Client: How does a binder grip a patch of leucines and alanines that also presents tyrosines, an aspartate and an arginine? It has to cover nonpolar surface while accommodating polar groups.

The target is a STAS domain-containing protein: MNEAEPVKVIRLTGELEIGRKNEIRSTLRAPADGTPVLLDLAGVTYADSIALTELLRFCAEAQQVGQPVALVIQTPQFARLIQYAGLATVFKVFAEPAEALAYLTESPRQ

The starting minibinder is: MTISELLEAFRELYSEDLSDEELESRFQVLLDAFEALIRRQGPEVYSFISSEEAKEQIRNLAKGMKDPEDIRLMISVLIFRLEQLREAEQ

A model of the two together, with the target as the first chain:
């Protein structure tokens, strides 16, 4: 309803691994105004357990205040990690940014 | 085995340079230990960490897994789950 940016884009690239935990956490900060968030992770080439931990923390915080979050993931290793973790029903994952954007702007959550 | 001991064992296995056969064999042993640990934790800790459906799917996918790339992915998943379980026990 509000006039803010239609979505906030947050981007991470490269390998999401333990040495980058603080950078990842600092980057995953939701806008205070509740703007829907597109997590552009298409440039992530590898992810391990720390990626799951930090993404879950961020998405859980967003869910508590009703802030929509969509993830763009294009690396098969990363998509499979999420699936094996049983988090495919928790995270809204899309292969293409346009799909994530459509979700965030056209489909209010029930 | 304690949560911390199992967690370190998976971390060690994740980093070791092993043959595919040794990786598979050691992974299945640690997976059995993981299941035994979860069973001992009781229903409230179990439900607090993840849904029953998610845990059953993880076990079914991991049991008999042979591809070393998939095994390493599953080790990362189990490390994540054990970390969540350890945090819940605080």
């Amino acid at each position: 309803m509000n006039e803010a940016e239609p979505v906030k884009v947050i981007r991470l690239t490269g390998e999401l691994e333990i040495g980058r935990k603080n950078e990842i956490r600092s980057t995953l900060r939701a806008p205070a105004d509740g703007t829907p968030v597109l997590l552009d992770l298409a440039g992530v080439t590898y992810a391990d357990s720390i990626a799951l931990t930090e993404l879950l923390r961020f998405c859980a915080e967003a869910q508590q205040v009703g802030q929509p979050v969509a993830l763009v993931i294009q690396t098969p290793q990363f998509a499979r990690l999420i699936q094996y973790a049983g988090l495919a029903t928790v995270f809204k994952v899309f292969a293409e940014p346009a799909e994530a954007l459509a979700y965030l702007t056209e489909s209010p959550r029930q | 085995m304690t949560i911390s001991e199992l967690l370190e064992a998976f971390r060690e296995l994740y980093s070791e340079d092993l043959s595919d056969e040794e990786l598979e064999s050691r992974f299945q042993v640690l997976l059995d230990a993981f299941e035994a640990l979860i069973r001992r934790q009781g229903p409230e800790v179990y439900s607090f960490i993840s849904s029953e459906e998610a845990k059953e799917q993880i076990r079914n996918l991991a049991k008999g897994m042979k591809d070393p790339e998939d095994i390493r992915l599953m080790i990362s998943v189990l490390i994540f789950r054990l970390e969540q379980l350890r945090e819940a026990e605080q």

Consultant: The binder's fourth helix makes most of the contacts, helped by its first and third. All structures and binding changes here are computed predictions, not laboratory measurements. Each step mutates the binder and is compared with the reference, the best design so far.

Client: Binder Leu73, in helix 4, lies against target Gln77, Arg80, Leu81 and Tyr84. What does p.Leu73Ile do?

Consultant: It is predicted to bind better and becomes the reference. Isoleucine meets the same residues, so branching nearer the backbone may simply fit this surface more closely.

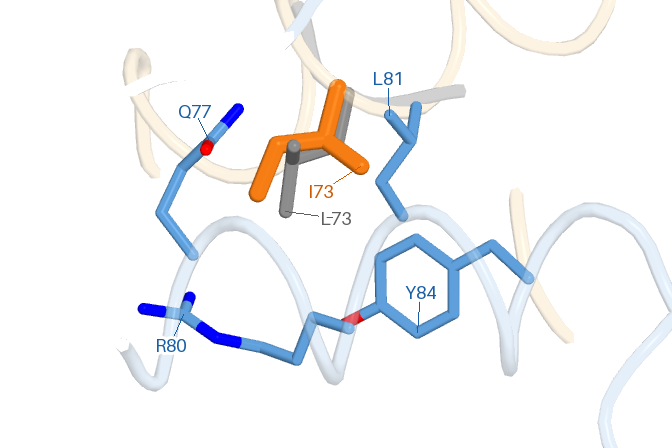
The p.Leu73Ile site, with the old side chain gray, the new one orange, and target Gln77, Arg80, Leu81 and Tyr84 blue. Here and below, any dashes link polar atoms that lie close in one sampled model; the discussion ignores those that don't recur across predictions.

Client: And p.Ser76Phe/p.Glu83Leu, on the same helix? The serine touches target Asp48 and Ser49, while the glutamate grazes target Thr53.

Consultant: That pair is predicted to bind far worse, and the binder cannot be placed reliably. Phenylalanine may crowd the serine's spot, but this step cannot separate the mutations.

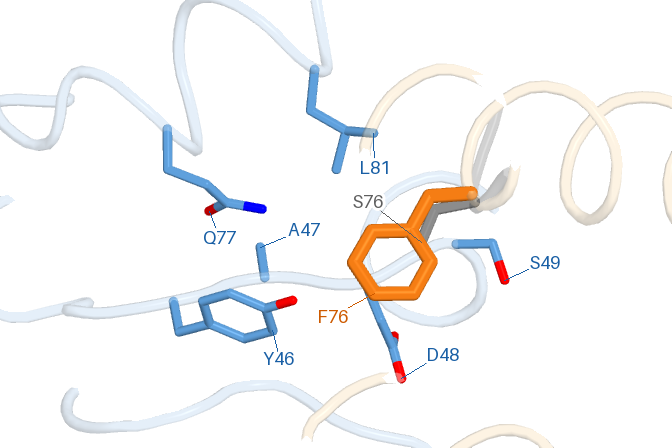
The p.Ser76Phe site with target Tyr46, Ala47, Asp48, Ser49, Gln77 and Leu81.

Client: What about p.Glu83Leu alone, beside target Thr53?

Consultant: Predicted binding is again far worse, with no dependable pose. This mutation is damaging by itself, which the glutamate's slight contact does not explain.

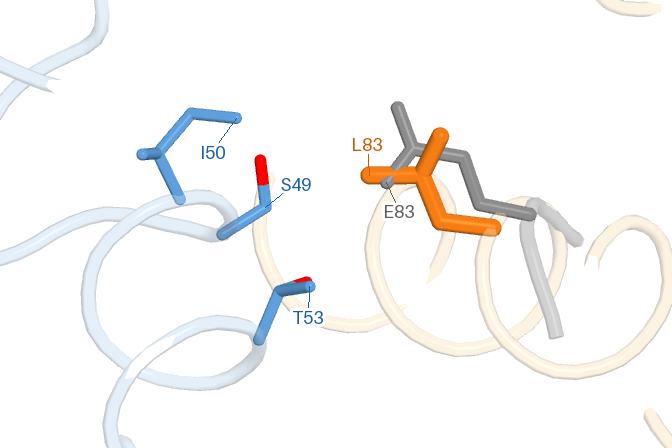
The p.Glu83Leu site with target Ser49, Ile50 and Thr53.

Client: Binder Phe80, also in helix 4, sits among target Ser49, Leu52, Thr53, Leu56 and Leu87. How does p.Phe80Tyr fare?

Consultant: The tyrosine version is predicted to bind far worse. It keeps all those neighbours except Ser49. The added hydroxyl probably pays a price for leaving water, since leucine side chains offer it no hydrogen bond.

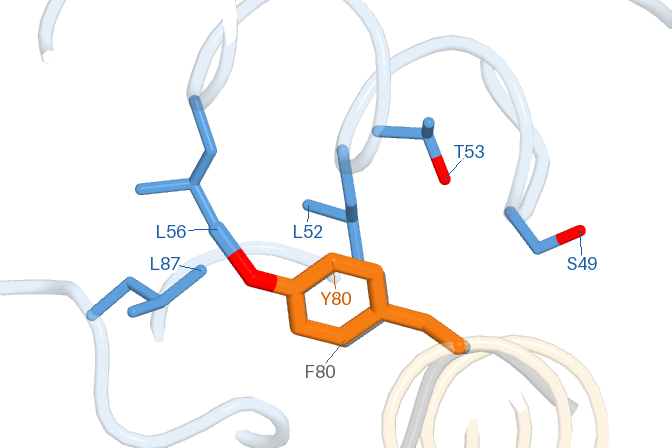
The p.Phe80Tyr mutation among target Ser49, Leu52, Thr53, Leu56 and Leu87.

Client: Next door, binder Ile79 rests on target Ser49. What happens with p.Ile79Asp?

Consultant: It is predicted to bind much worse. Aspartate hardly reaches that serine, and the binder shifts. Binder Glu24, Phe27 and Gln28 now meet target Tyr84, while hydrogen bonds from binder Tyr14 to target Tyr46 and binder Asp70 to target Tyr84 disappear. Isoleucine's nonpolar bulk may help seat the helix.

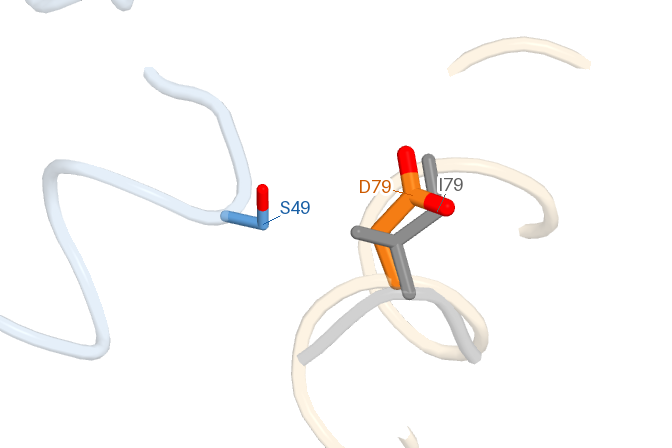
The p.Ile79Asp mutation beside target Ser49.

Client: Consider p.Ile73Arg/p.Phe80Leu. The isoleucine touches target Gln77, Arg80, Leu81 and Tyr84, and the phenylalanine occupies the target's leucine patch.

Consultant: Far worse binding is predicted, without a trustworthy pose. Arginine could repel target Arg80, and leucine could underfill the patch, but neither effect is isolated.

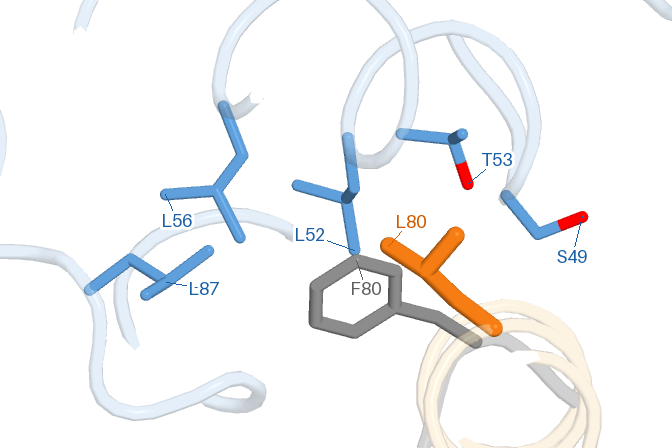
The p.Phe80Leu mutation, overlaid on the reference pose, with target Ser49, Leu52, Thr53, Leu56 and Leu87.

Client: Binder Asp70, early in helix 4, forms a salt bridge with target Arg80 and both touches and hydrogen-bonds to target Tyr84. Binder Ser76 adjoins target Asp48 and Ser49. What of p.Asp70Tyr/p.Ser76Arg?

Consultant: This variant is predicted to bind far worse, and its placement is uncertain. Losing the salt bridge is a plausible cause, though the long arginine may also fit poorly.

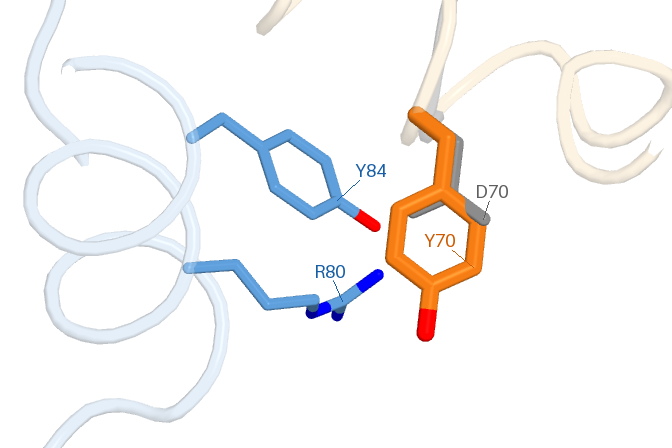
The p.Asp70Tyr mutation, overlaid on the reference pose, with target Arg80 and Tyr84.

Client: How about p.Leu61Ile/p.Phe80Tyr? The leucine reaches target Tyr84 from helix 3, and the phenylalanine is the ring in the leucine patch.

Consultant: Together they are predicted to bind far worse. Binder Ile61 makes no lasting contact, and the new tyrosine keeps the target leucines but loses Ser49 and Thr53. Since p.Phe80Tyr is so costly alone, the isoleucine's share is unclear.

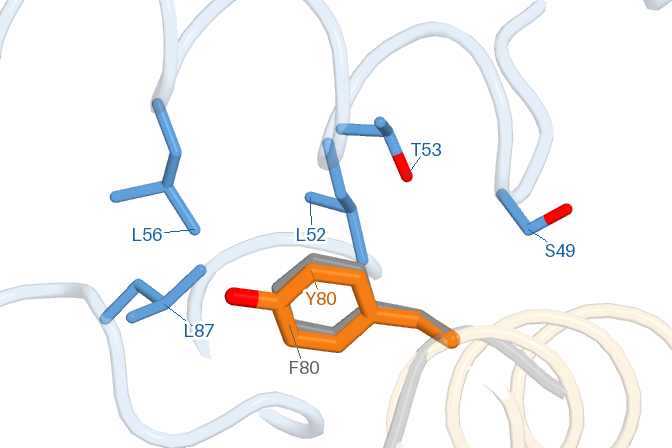
The p.Phe80Tyr site with target Ser49, Leu52, Thr53, Leu56 and Leu87.

Client: Binder Val77 in helix 4 nestles against target Tyr84 and Ala85, and binder Glu83 skims target Thr53. What follows from p.Val77Tyr/p.Glu83Thr?

Consultant: The prediction is much worse binding, with no settled pose. Tyrosine may be too large for the valine's space, but replacing Glu83 could also contribute.

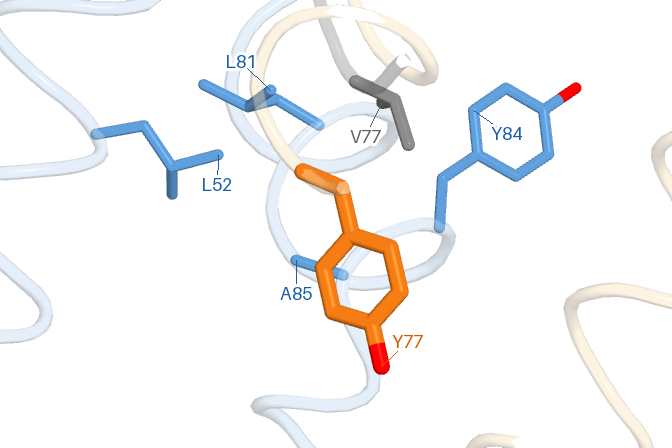
The p.Val77Tyr site with target Leu52, Leu81, Tyr84 and Ala85.

Client: And p.Ile73Met/p.Ile79Asn? The first isoleucine contacts target Gln77, Arg80, Leu81 and Tyr84, the second target Ser49.

Consultant: That design is predicted to bind far worse. Methionine loses target Gln77, and asparagine only brushes target Ser49. The binder shifts, pairing its Arg72 with target Glu15 but losing the salt bridge from its Glu69 to target Arg80. The resemblance to p.Ile79Asp suggests that a polar residue at binder position 79 unseats the helix, though methionine may share the blame.

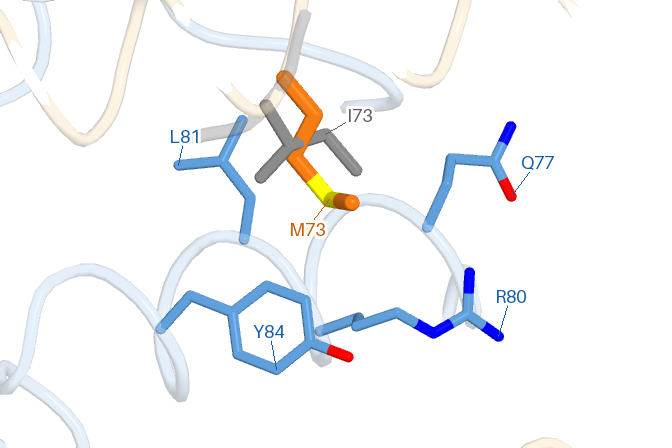
The p.Ile73Met site with target Gln77, Arg80, Leu81 and Tyr84.

Client: Take p.Asp70Trp/p.Ser76Tyr, replacing the partner of target Arg80 and Tyr84 and the serine by target Asp48 and Ser49.

Consultant: Predicted binding is far worse, and no reliable arrangement emerges. Tryptophan cannot supply the aspartate's charge, and either ring might crowd the interface.

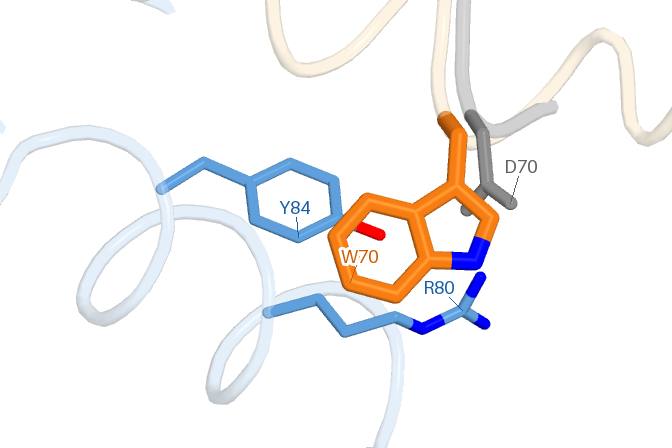
The p.Asp70Trp mutation, overlaid on the reference pose, with target Arg80 and Tyr84.

Client: What does p.Ile79Glu do to the isoleucine's contact with target Ser49?

Consultant: The variant is predicted to bind far worse, and that contact becomes marginal. Binder Phe80 gains target Ala85, but target Tyr84 loses its hydrogen bond with binder Asp70 and its contact with binder Met74. Every polar replacement here fares badly, suggesting a need for nonpolar packing even opposite a serine.

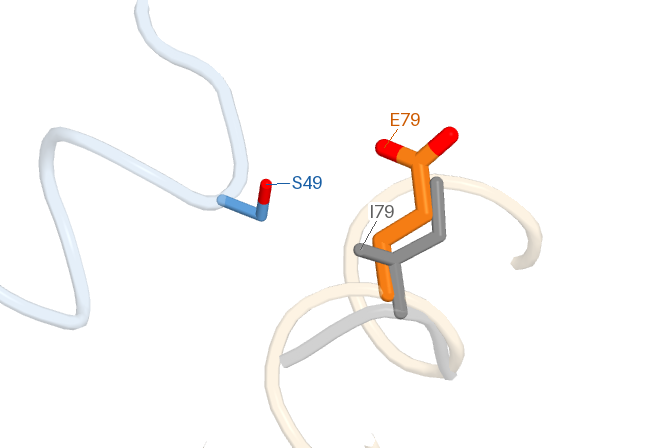
The p.Ile79Glu mutation beside target Ser49.

Client: Binder Met74 leans on target Tyr84 from helix 4. What about p.Met74Glu?

Consultant: It is predicted to bind worse. Glutamate still touches the tyrosine, and new contacts include binder Phe48 with target Leu87. However, target Tyr84 loses binder Leu61 and the Asp70 hydrogen bond, and binder Glu69 loses its salt bridge. Another acid so near may disturb this cluster.

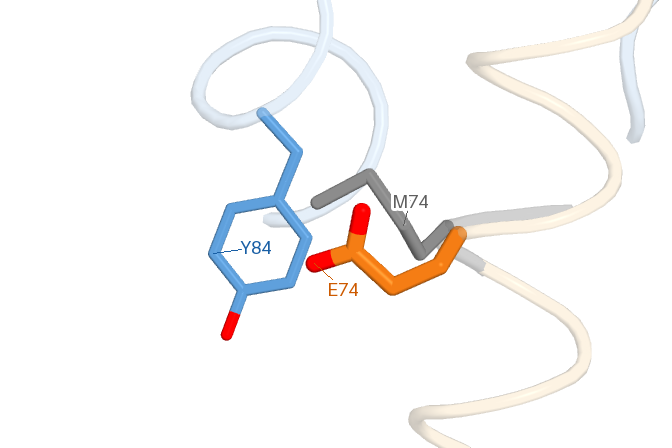
The p.Met74Glu mutation beside target Tyr84.

Client: Suppose p.Asp70Ala trims the side chain that engages target Arg80 and Tyr84.

Consultant: Then the design is predicted to bind far worse, with no credible pose. Alanine adds no bulk, so the missing carboxylate is the likely cause, a loss shared by the tyrosine and tryptophan variants.

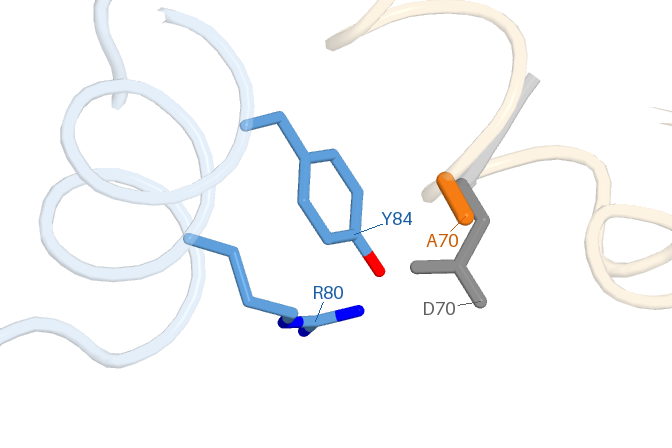
The p.Asp70Ala mutation, overlaid on the reference pose, with target Arg80 and Tyr84.

Client: Binder Gln84, late in helix 4, just grazes target Leu56. Does p.Gln84Glu matter?

Consultant: It is predicted to bind about equally well, so the reference stands. Glutamate makes the same glancing contact, and its charge probably stays in water.

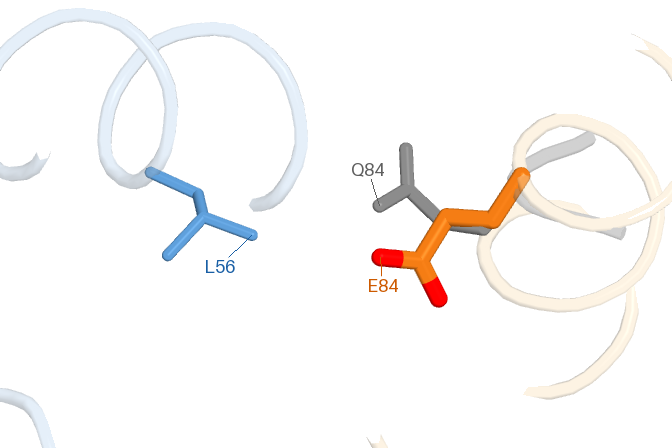
The p.Gln84Glu mutation near target Leu56.

Client: What of p.Ile58Val/p.Ser76Asp? Binder Ile58 in helix 3 touches target Ala85 in the starting design but has no consistent contact in the reference. The serine meets target Asp48 and Ser49.

Consultant: This pair is predicted to bind better and becomes the reference. Valine reaches target Tyr84, and aspartate keeps the serine's neighbours. Binder Ile49 gains target Leu56 and Leu87, while binder Arg81 loses its hydrogen bond to the backbone of target Ala85. The added nonpolar packing may explain the gain, but neither mutation can be credited alone.

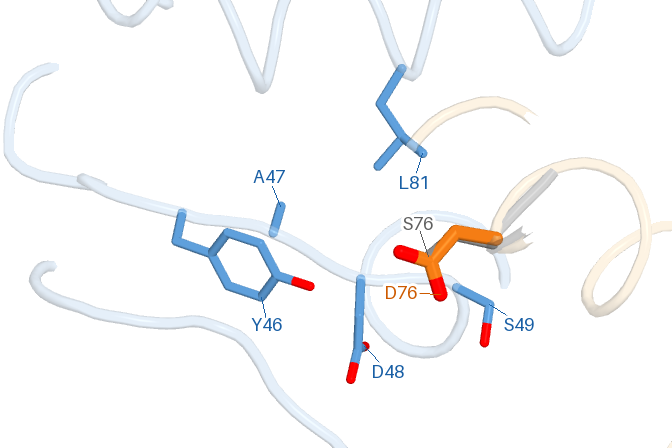
The p.Ser76Asp site with target Tyr46, Ala47, Asp48, Ser49 and Leu81.

Client: And p.Leu61Asn/p.Val77Ala? Both old residues touch target Tyr84, and the valine also meets target Ala85.

Consultant: Predicted binding is essentially unchanged, and the pair is not carried forward. Both new residues keep those partners. Binder Ile49 and Val58 lose their contacts, while binder Phe48, Gln57 and Phe80 gain target Leu87, the Gln83 backbone and Ala85, respectively. These exchanges may cancel out.

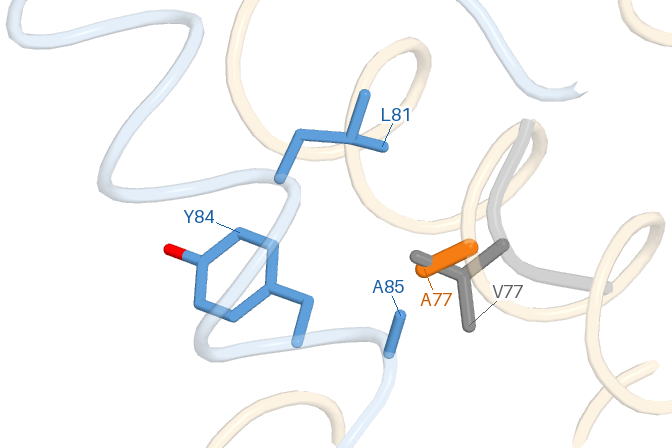
The p.Val77Ala site with target Leu81, Tyr84 and Ala85.

Client: Which design comes out best overall?

Consultant: The one carrying p.Ile58Val/p.Leu73Ile/p.Ser76Asp, which has a confidently modelled interface and is predicted to bind far better than the start.

Its sequence is: MTISELLEAFRELYSEDLSDEELESRFQVLLDAFEALIRRQGPEVYSFISSEEAKEQVRNLAKGMKDPEDIRIMIDVLIFRLEQLREAEQ

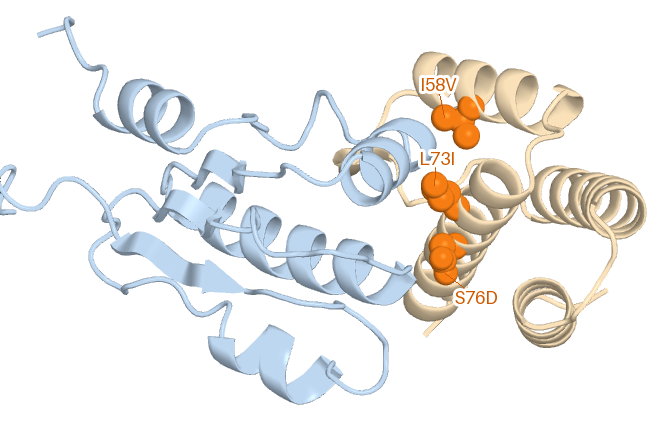
The final complex, with the target pale blue, the binder pale orange and side chains that differ from the start as orange spheres.

Client: So what does this target want from a binder?

Consultant: The predictions favor aspartate at binder position 70, pairing with target Arg80 and Tyr84, and phenylalanine at binder position 80, against target Leu52, Leu56 and Leu87. They also favor isoleucine at binder positions 73 and 79, and mostly nonpolar packing around target Tyr84, including binder Met74. Binder Val58 and Asp76 are favored together, while binder Asn61 with Ala77 is tolerated, as is binder Glu84.

On the binder, they argue against removing the acid at 70, adding a hydroxyl at 80, making 79 polar, or putting glutamate at 74 or leucine at 83. Bulky residues at 76 and 77 also look risky, though they appear only alongside other mutations.